# Shaping a nanobody against an Rrf2 family regulator

Our target is a transcriptional regulator of the Rrf2 family from Anaerolineae, or possibly one domain of it. The site combines helices and a loop, and offers a mix of hydrophobic, polar and charged side chains.

Here is the target: MNEAVHNYIRTKKIDSFQKLRLLLFLHRHPHMRVSSQELAHRLHLGDTLLIETILADLRQSGLVTQMGNNYQLPDEPELKLYLQQLASAFEHPVTRQELLKQVKPTRVPAPL

And here is the starting nanobody: EVQLVESGGGLVQAGGSLRLSCVASGITLSTWLNAWYRQPPGNERDWVATIDVGGTYYADSVKGRFTVSRDNAKNTLYLQMNSLEPEDTATYYCWDDDYEIWGQGTLVTVSS

A model of the two together, with the target as the first chain:
Amino acid sequence: MNEAVHNYIRTKKIDSFQKLRLLLFLHRHPHMRVSSQELAHRLHLGDTLLIETILADLRQSGLVTQMGNNYQLPDEPELKLYLQQLASAFEHPVTRQELLKQVKPTRVPAPL
Amino acid sequence: EVQLVESGGGLVQAGGSLRLSCVASGITLSTWLNAWYRQPPGNERDWVATIDVGGTYYADSVKGRFTVSRDNAKNTLYLQMNSLEPEDTATYYCWDDDYEIWGQGTLVTVSS
């Protein structure tokens, strides 16, 4: 995984496994507008509080936009380019392990 | 052949316990996310529990009674089910997020 991708992960605070999973899901469905409840379903997490916390962080980093009760990726070429690279890294076992180490599983704080 | 095989289901009295197993064959069980679902007779498949690199998550209806775990050395996902209730009667399925596959299911029947 190249240095620009590592810097992007760090700068945009893609610092949890669930943030990465949510972004990769939206990247695979680029025109989908989804609620937090649908994301909890699609990501195999039944806890909308966890999903809403993740979405708030990603919104602050500029990685998702909210339209009413729905969320989607912003229409930004740089974001699309980096998400393509993250998705490609996730497809191969060696580069996946490198990606997961950098994204470091962090203990999720207790529900607010 | 690539598959997930659930076992450990059966008939049990209310208040009893069962341990379900899901063995992956032809693949290595995901190290990032696996889940348990259940389908009660005549109903939709409902989320039960998820284990990922960040922790474990449970549906409200099973919290405190069910425990999901993985033994990657045995290539096996587990669901320990305690204090079973008749409403837990369902076919239980495991899910592997890497391969996006379901198991065949194992029937759990809880008698009153």

Every structure and outcome we will see is computed, and none is measured. Numbering runs sequentially along each chain, without an antibody scheme. Mutations are always in the binder, and each variant is built on, and compared with, the best design so far, which we call the incumbent.

## A35G+T50E+V53R+W95Y

In the starting binder, T50 in CDR2 hydrogen-bonds to the backbone of target H44 and rests against target L45. Its neighbour V53 touches target F17, W95 in CDR3 lies against target H44, and A35 in CDR1 has no steady partner.

For this variant, the predicted strength of binding shrinks. No reliable pose emerges, so we have no new contacts to read. Placing charges beside hydrophobic residues may be costly, but we cannot single out a mutation.

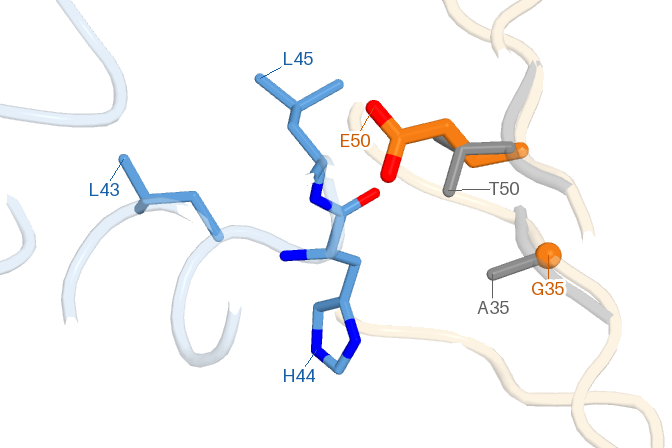
T50E and A35G near target L43, H44 and L45, with old side chains gray, new ones orange and target residues blue. Dashes in these pictures mark polar contacts in a single prediction; the text counts only contacts that most of the models share.

## L33M+A35G+Y57W

Binder L33, in CDR1, touches target R21 and H44, while Y57 in CDR2 covers target L45 and L50. A35 has no lasting contact.

Introducing these mutations lowers the predicted affinity, and the pose is again uncertain. Tryptophan may be too bulky, or the glycine shared with the previous variant may loosen the fold. We keep the starting design.

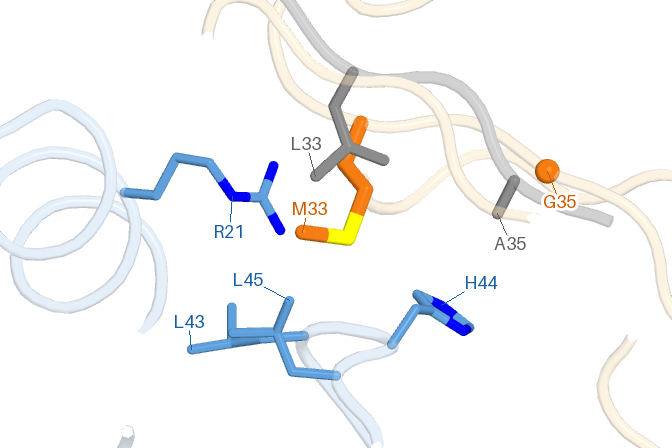
L33M and A35G beside target R21, H44 and L45.

## T50N+V53I+Y57F+Y99N

We return to binder T50, at target H44 and L45, V53 at target F17, and Y57 at target L45 and L50. Y99 in CDR3 has no steady partner.

According to the prediction, this set makes the binder better at holding the target, and it becomes the incumbent. The pose shifts. N50 hydrogen-bonds to the backbone of target L45, I53 reaches target L100 and K104, and F57 meets target Q18 and L50. N99 makes no steady contact.

In the framework, binder Y37 and W47 lose their hydrogen bonds to target H44, while W47 gains contact with target D47 and L50. The longer isoleucine may help by reaching new surface, but the mutations share the credit.

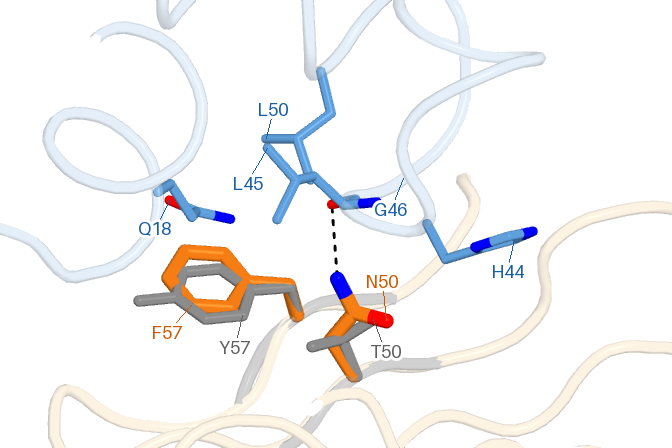
T50N and Y57F with target Q18, H44, L45 and L50.

## N50F+D52N+I53L+D98Y

In CDR2, N50 holds the backbone of target L45, D52 touches target F17, and I53 meets target L100 and K104. In CDR3, D98 forms a salt bridge with target R96.

The predicted strength of binding shrinks sharply, with no dependable pose. Phenylalanine cannot make the side-chain hydrogen bond and tyrosine cannot make the salt bridge, so either loss could matter.

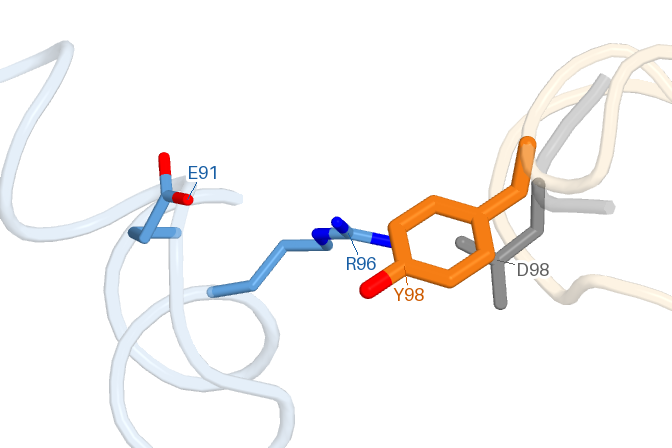
D98Y near target E91 and R96.

## L33F+D52N+F57M

Binder L33 and D52 both touch target F17 in the incumbent, and F57 lies against target Q18 and L50.

Introducing this trio greatly lowers the expected affinity, and the binder finds no settled placement. A ring at 33 might crowd target F17, while methionine gives up the flat aromatic face at 57.

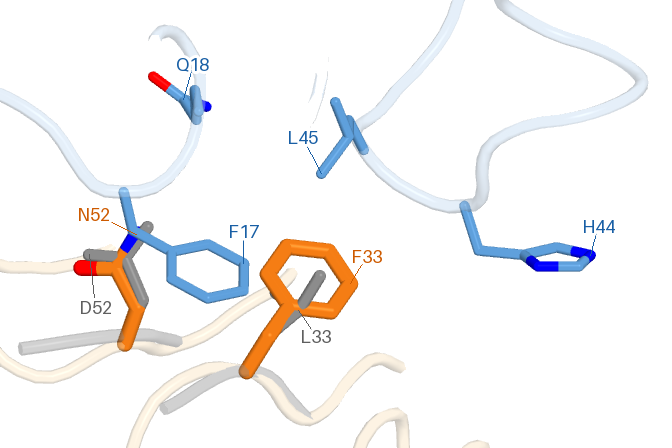
L33F and D52N beside target F17, Q18, H44 and L45.

## L33F+N50D+D52G

Again we change the binder's L33 and D52, both at target F17, now together with N50, bonded to the backbone of target L45.

The prediction makes this binder much worse at holding the target, with no trustworthy pose. Unlike asparagine, aspartate cannot donate a hydrogen bond to a backbone carbonyl, which is one possible cause. The recurring L33F is another.

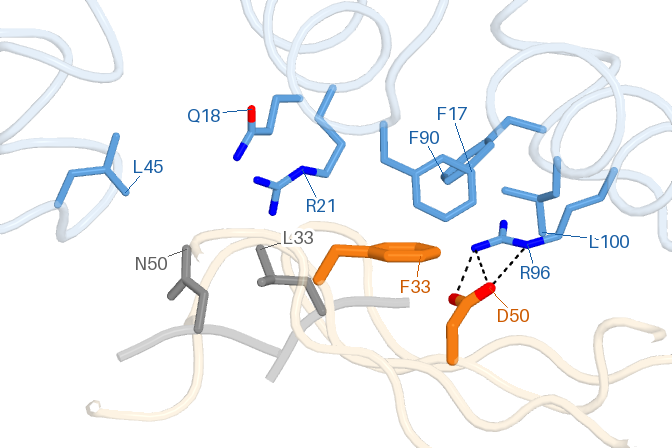
L33F and N50D with target F17, Q18, R21 and L45.

## T31I+W32F+L33A+I53V

In CDR1, T31 grazes target Q97, W32 lies against target F17, R96 and L100, and L33 touches target F17. Binder I53 meets target L100 and K104.

For this variant, the computed strength of binding falls a long way, and the pose is unresolved. The side chains at 32, 33 and 53 all get smaller, which probably leaves the hydrophobic patch around target F17 and L100 poorly covered.

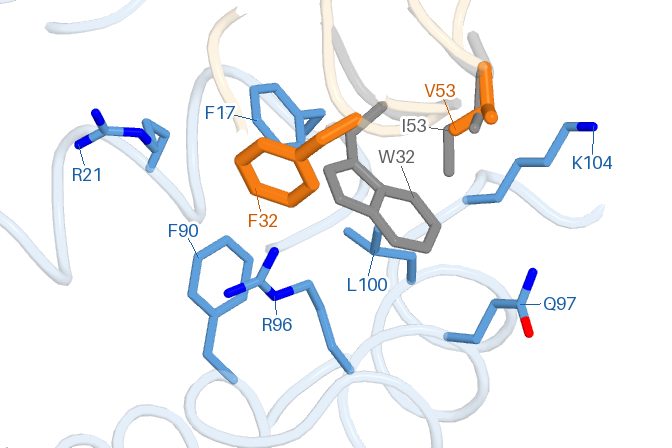
W32F and I53V near target F17, F90, R96, L100 and K104.

## F57I+D97K+E100P

Binder F57 touches target Q18 and L50. In CDR3, D97 forms a salt bridge with target R21, which E100 just brushes.

Introducing these mutations lowers the predicted affinity steeply, leaving no credible pose. A lysine facing an arginine would turn attraction into repulsion, though the proline or the lost ring could also contribute.

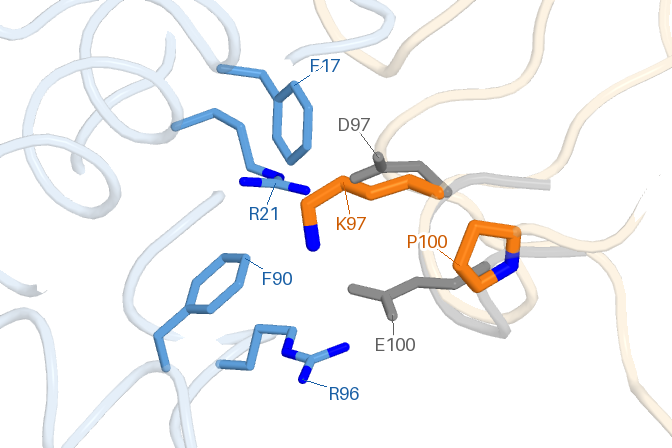
D97K and E100P with target F17, R21, F90 and R96.

## L33S+N50P

Binder L33 rests on target F17, and N50 bonds to the backbone of target L45.

According to the prediction, this pair makes the binder far worse at holding the target, and no clear pose appears. Serine offers little hydrophobic surface, and proline both removes the hydrogen-bonding side chain and may distort the strand.

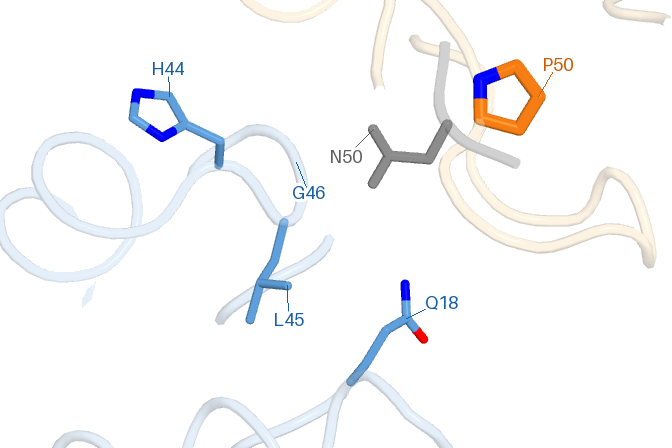
N50P beside target Q18, H44, L45 and G46.

## L33I+D52A+F57W+D97N

Here we alter the binder's L33 and D52 at target F17, F57 at target Q18 and L50, and D97, the partner of target R21.

The expected strength of binding drops heavily, again without a reliable pose. Asparagine keeps the shape of D97 but loses its charge, plausibly weakening the link to the arginine. The other mutations keep that inference tentative.

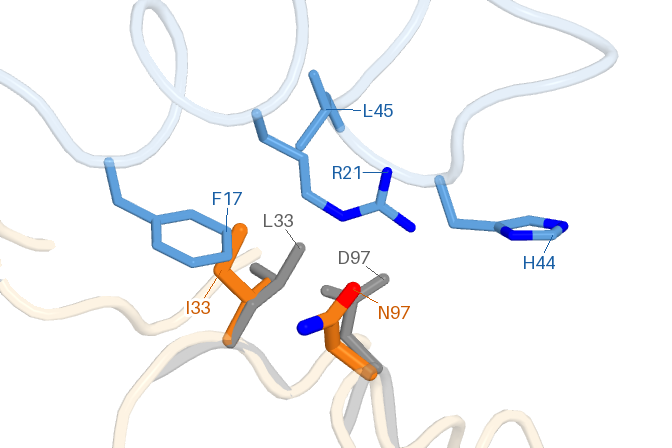
L33I and D97N near target F17, R21, H44 and L45.

## N99Y

This single mutation restores the starting tyrosine in CDR3, where N99 has no steady contact with the target.

Introducing N99Y greatly lowers the predicted affinity, and the pose becomes uncertain. So position 99 matters in this incumbent, and Y99N may have contributed to the earlier gain. Contacts do not explain why, although an effect on loop shape is conceivable.

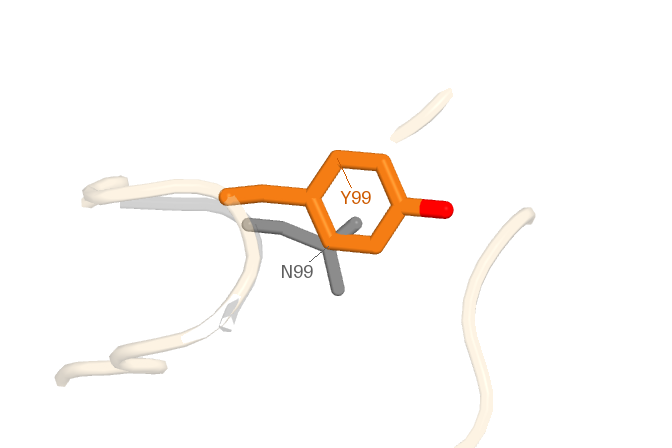
N99Y, with no target residue near enough to draw.

## G54D

Binder G54 sits in CDR2, with no side chain and no lasting partner.

According to the prediction, G54D makes the binder better at holding the target, so we carry it forward. D54 touches target S16 and hydrogen-bonds to the backbone of target F17, and binder I53 gains contact with F17 too. A carboxylate is a good acceptor for exposed backbone NH groups, and it probably anchors CDR2 here. This gain belongs to one mutation.

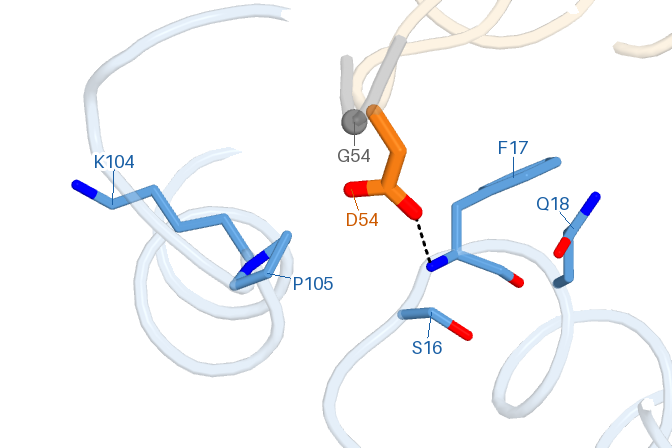
G54D with target S16, F17, Q18 and K104.

## D52S+T56Y

Both positions are in CDR2, where D52 touches target F17 and T56 has no steady contact.

For this variant, the predicted strength of binding grows, giving us a new incumbent. S52 only skims target R107, while Y56 rests on target A110. Binder D54 now lies against target F17 and Q18 and bonds to the backbone of Q18. Removing a nearby negative charge may let D54 settle, or the tyrosine's added surface may be what helps.

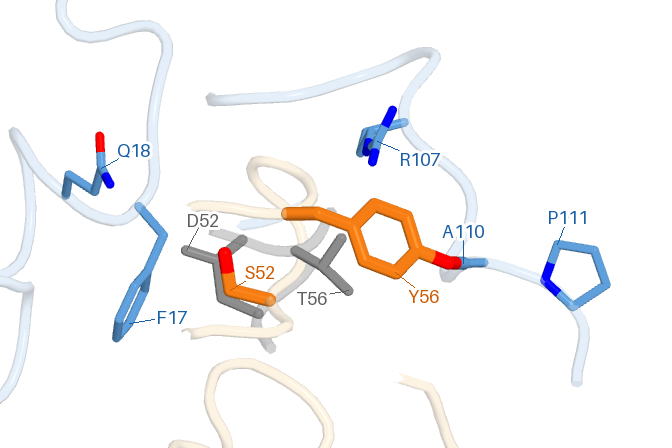
D52S and T56Y near target F17, Q18, R107 and A110.

## L33I+I53V

Binder L33 touches target F17. I53 lies against target F17 and L100, and its backbone hydrogen-bonds to target R107.

Introducing these conservative mutations sharply lowers the computed affinity. This time we can read the contacts: I33 touches target F17 and L45, while V53 meets target K104 and loses the isoleucine's partners. The shorter side chain seems to let go of the hydrophobic patch, though L33I may share the responsibility.

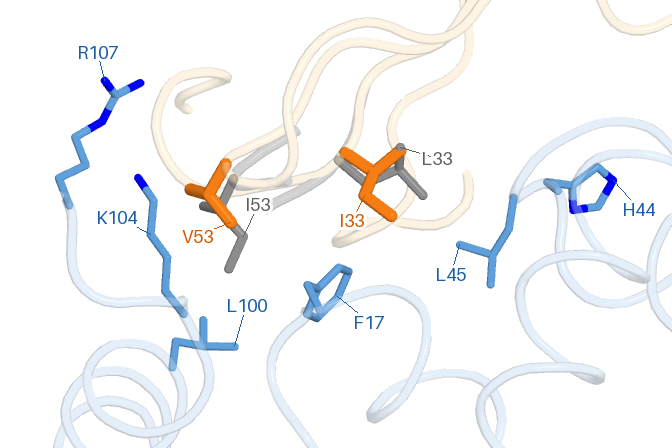
I53V and L33I with target F17, L45, L100, K104 and R107.

## T31S+N50T+S52L

In the incumbent, T31 hydrogen-bonds to target Q97, N50 bonds to the backbone of target L45, and S52 lightly touches target R107.

The prediction makes this binder better at holding the target, and it takes over as incumbent. The pose shifts, and S31 has no steady partner. T50 recovers its original backbone bond to target H44 and its contact with target L45, while L52 settles against target F17 and Q18.

Binder L33 moves from target F17 back to R21 and H44, and binder W32 trades target R96 for R21. Leucine plausibly suits the aromatic face of target F17 better than serine, but its effect is not isolated.

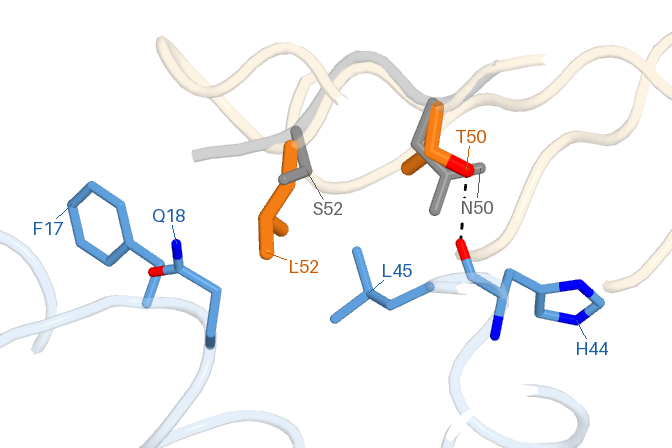
N50T and S52L beside target F17, Q18, H44 and L45.

## L33Y+W95Q+D97Q+E100Q

Binder L33 touches target R21 and H44, and W95 both lies against and hydrogen-bonds to that histidine. Binder D97 and E100 form salt bridges with target R21 and R28, respectively.

For this variant, the predicted strength of binding shrinks greatly, with no dependable pose. Neutralizing the acids and removing the tryptophan ring likely strips CDR3 of much of its grip. The incumbent stays.

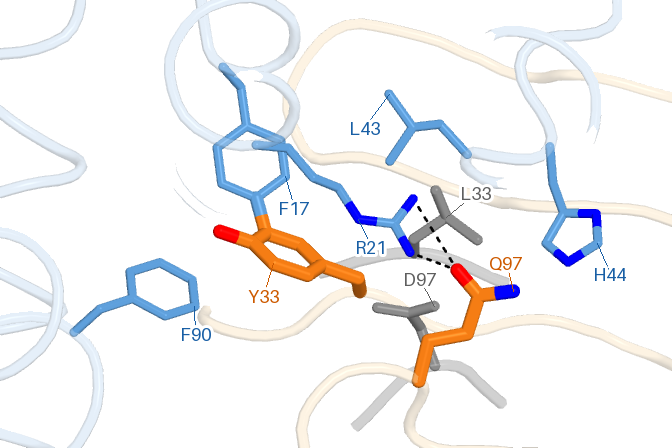
L33Y and D97Q near target F17, R21, H44 and F90.

## What this target wants

The best design carries T31S+D52L+V53I+G54D+T56Y+Y57F+Y99N relative to the start. It is predicted to bind far better, with a confidently modelled interface.

Its sequence is: EVQLVESGGGLVQAGGSLRLSCVASGITLSSWLNAWYRQPPGNERDWVATILIDGYFYADSVKGRFTVSRDNAKNTLYLQMNSLEPEDTATYYCWDDDNEIWGQGTLVTVSS

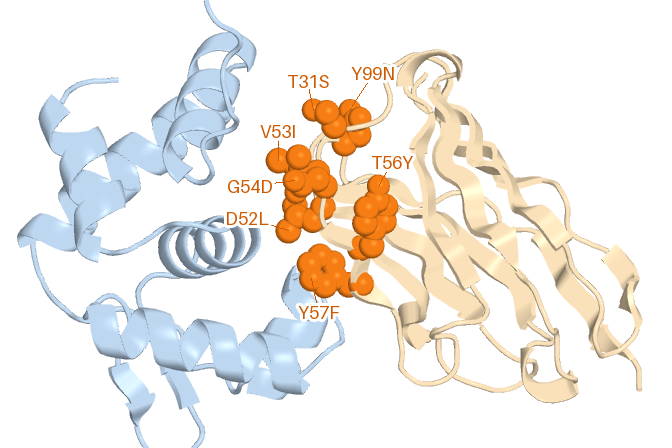
The final complex, with the target pale blue, the binder pale orange and side chains that differ from the start as orange spheres.

The predictions favor hydrophobic cover around target F17, supplied by binder W32, L52 and I53, with W32 also reaching target F90 and L100. At the target's H44–L45 loop, they favor a small hydrogen-bonding residue at binder position 50, such as threonine. Binder L33, Y37 and W95 surround the histidine, and F57 covers target L45 and L50.

They also favor acids facing the target's basic residues. Binder D97 pairs with target R21, D98 with target R96, E100 with target R28, and D54, in the final pose, with target K104. Only aspartate at 54 and asparagine over tyrosine at 99 are supported by single mutations.

The predictions argue against removing the CDR3 acids, shortening I53, putting a charge, an aromatic ring or proline at 50, and replacing L33. Each of these appears only alongside other mutations, so treat them as cautions drawn from computed patterns.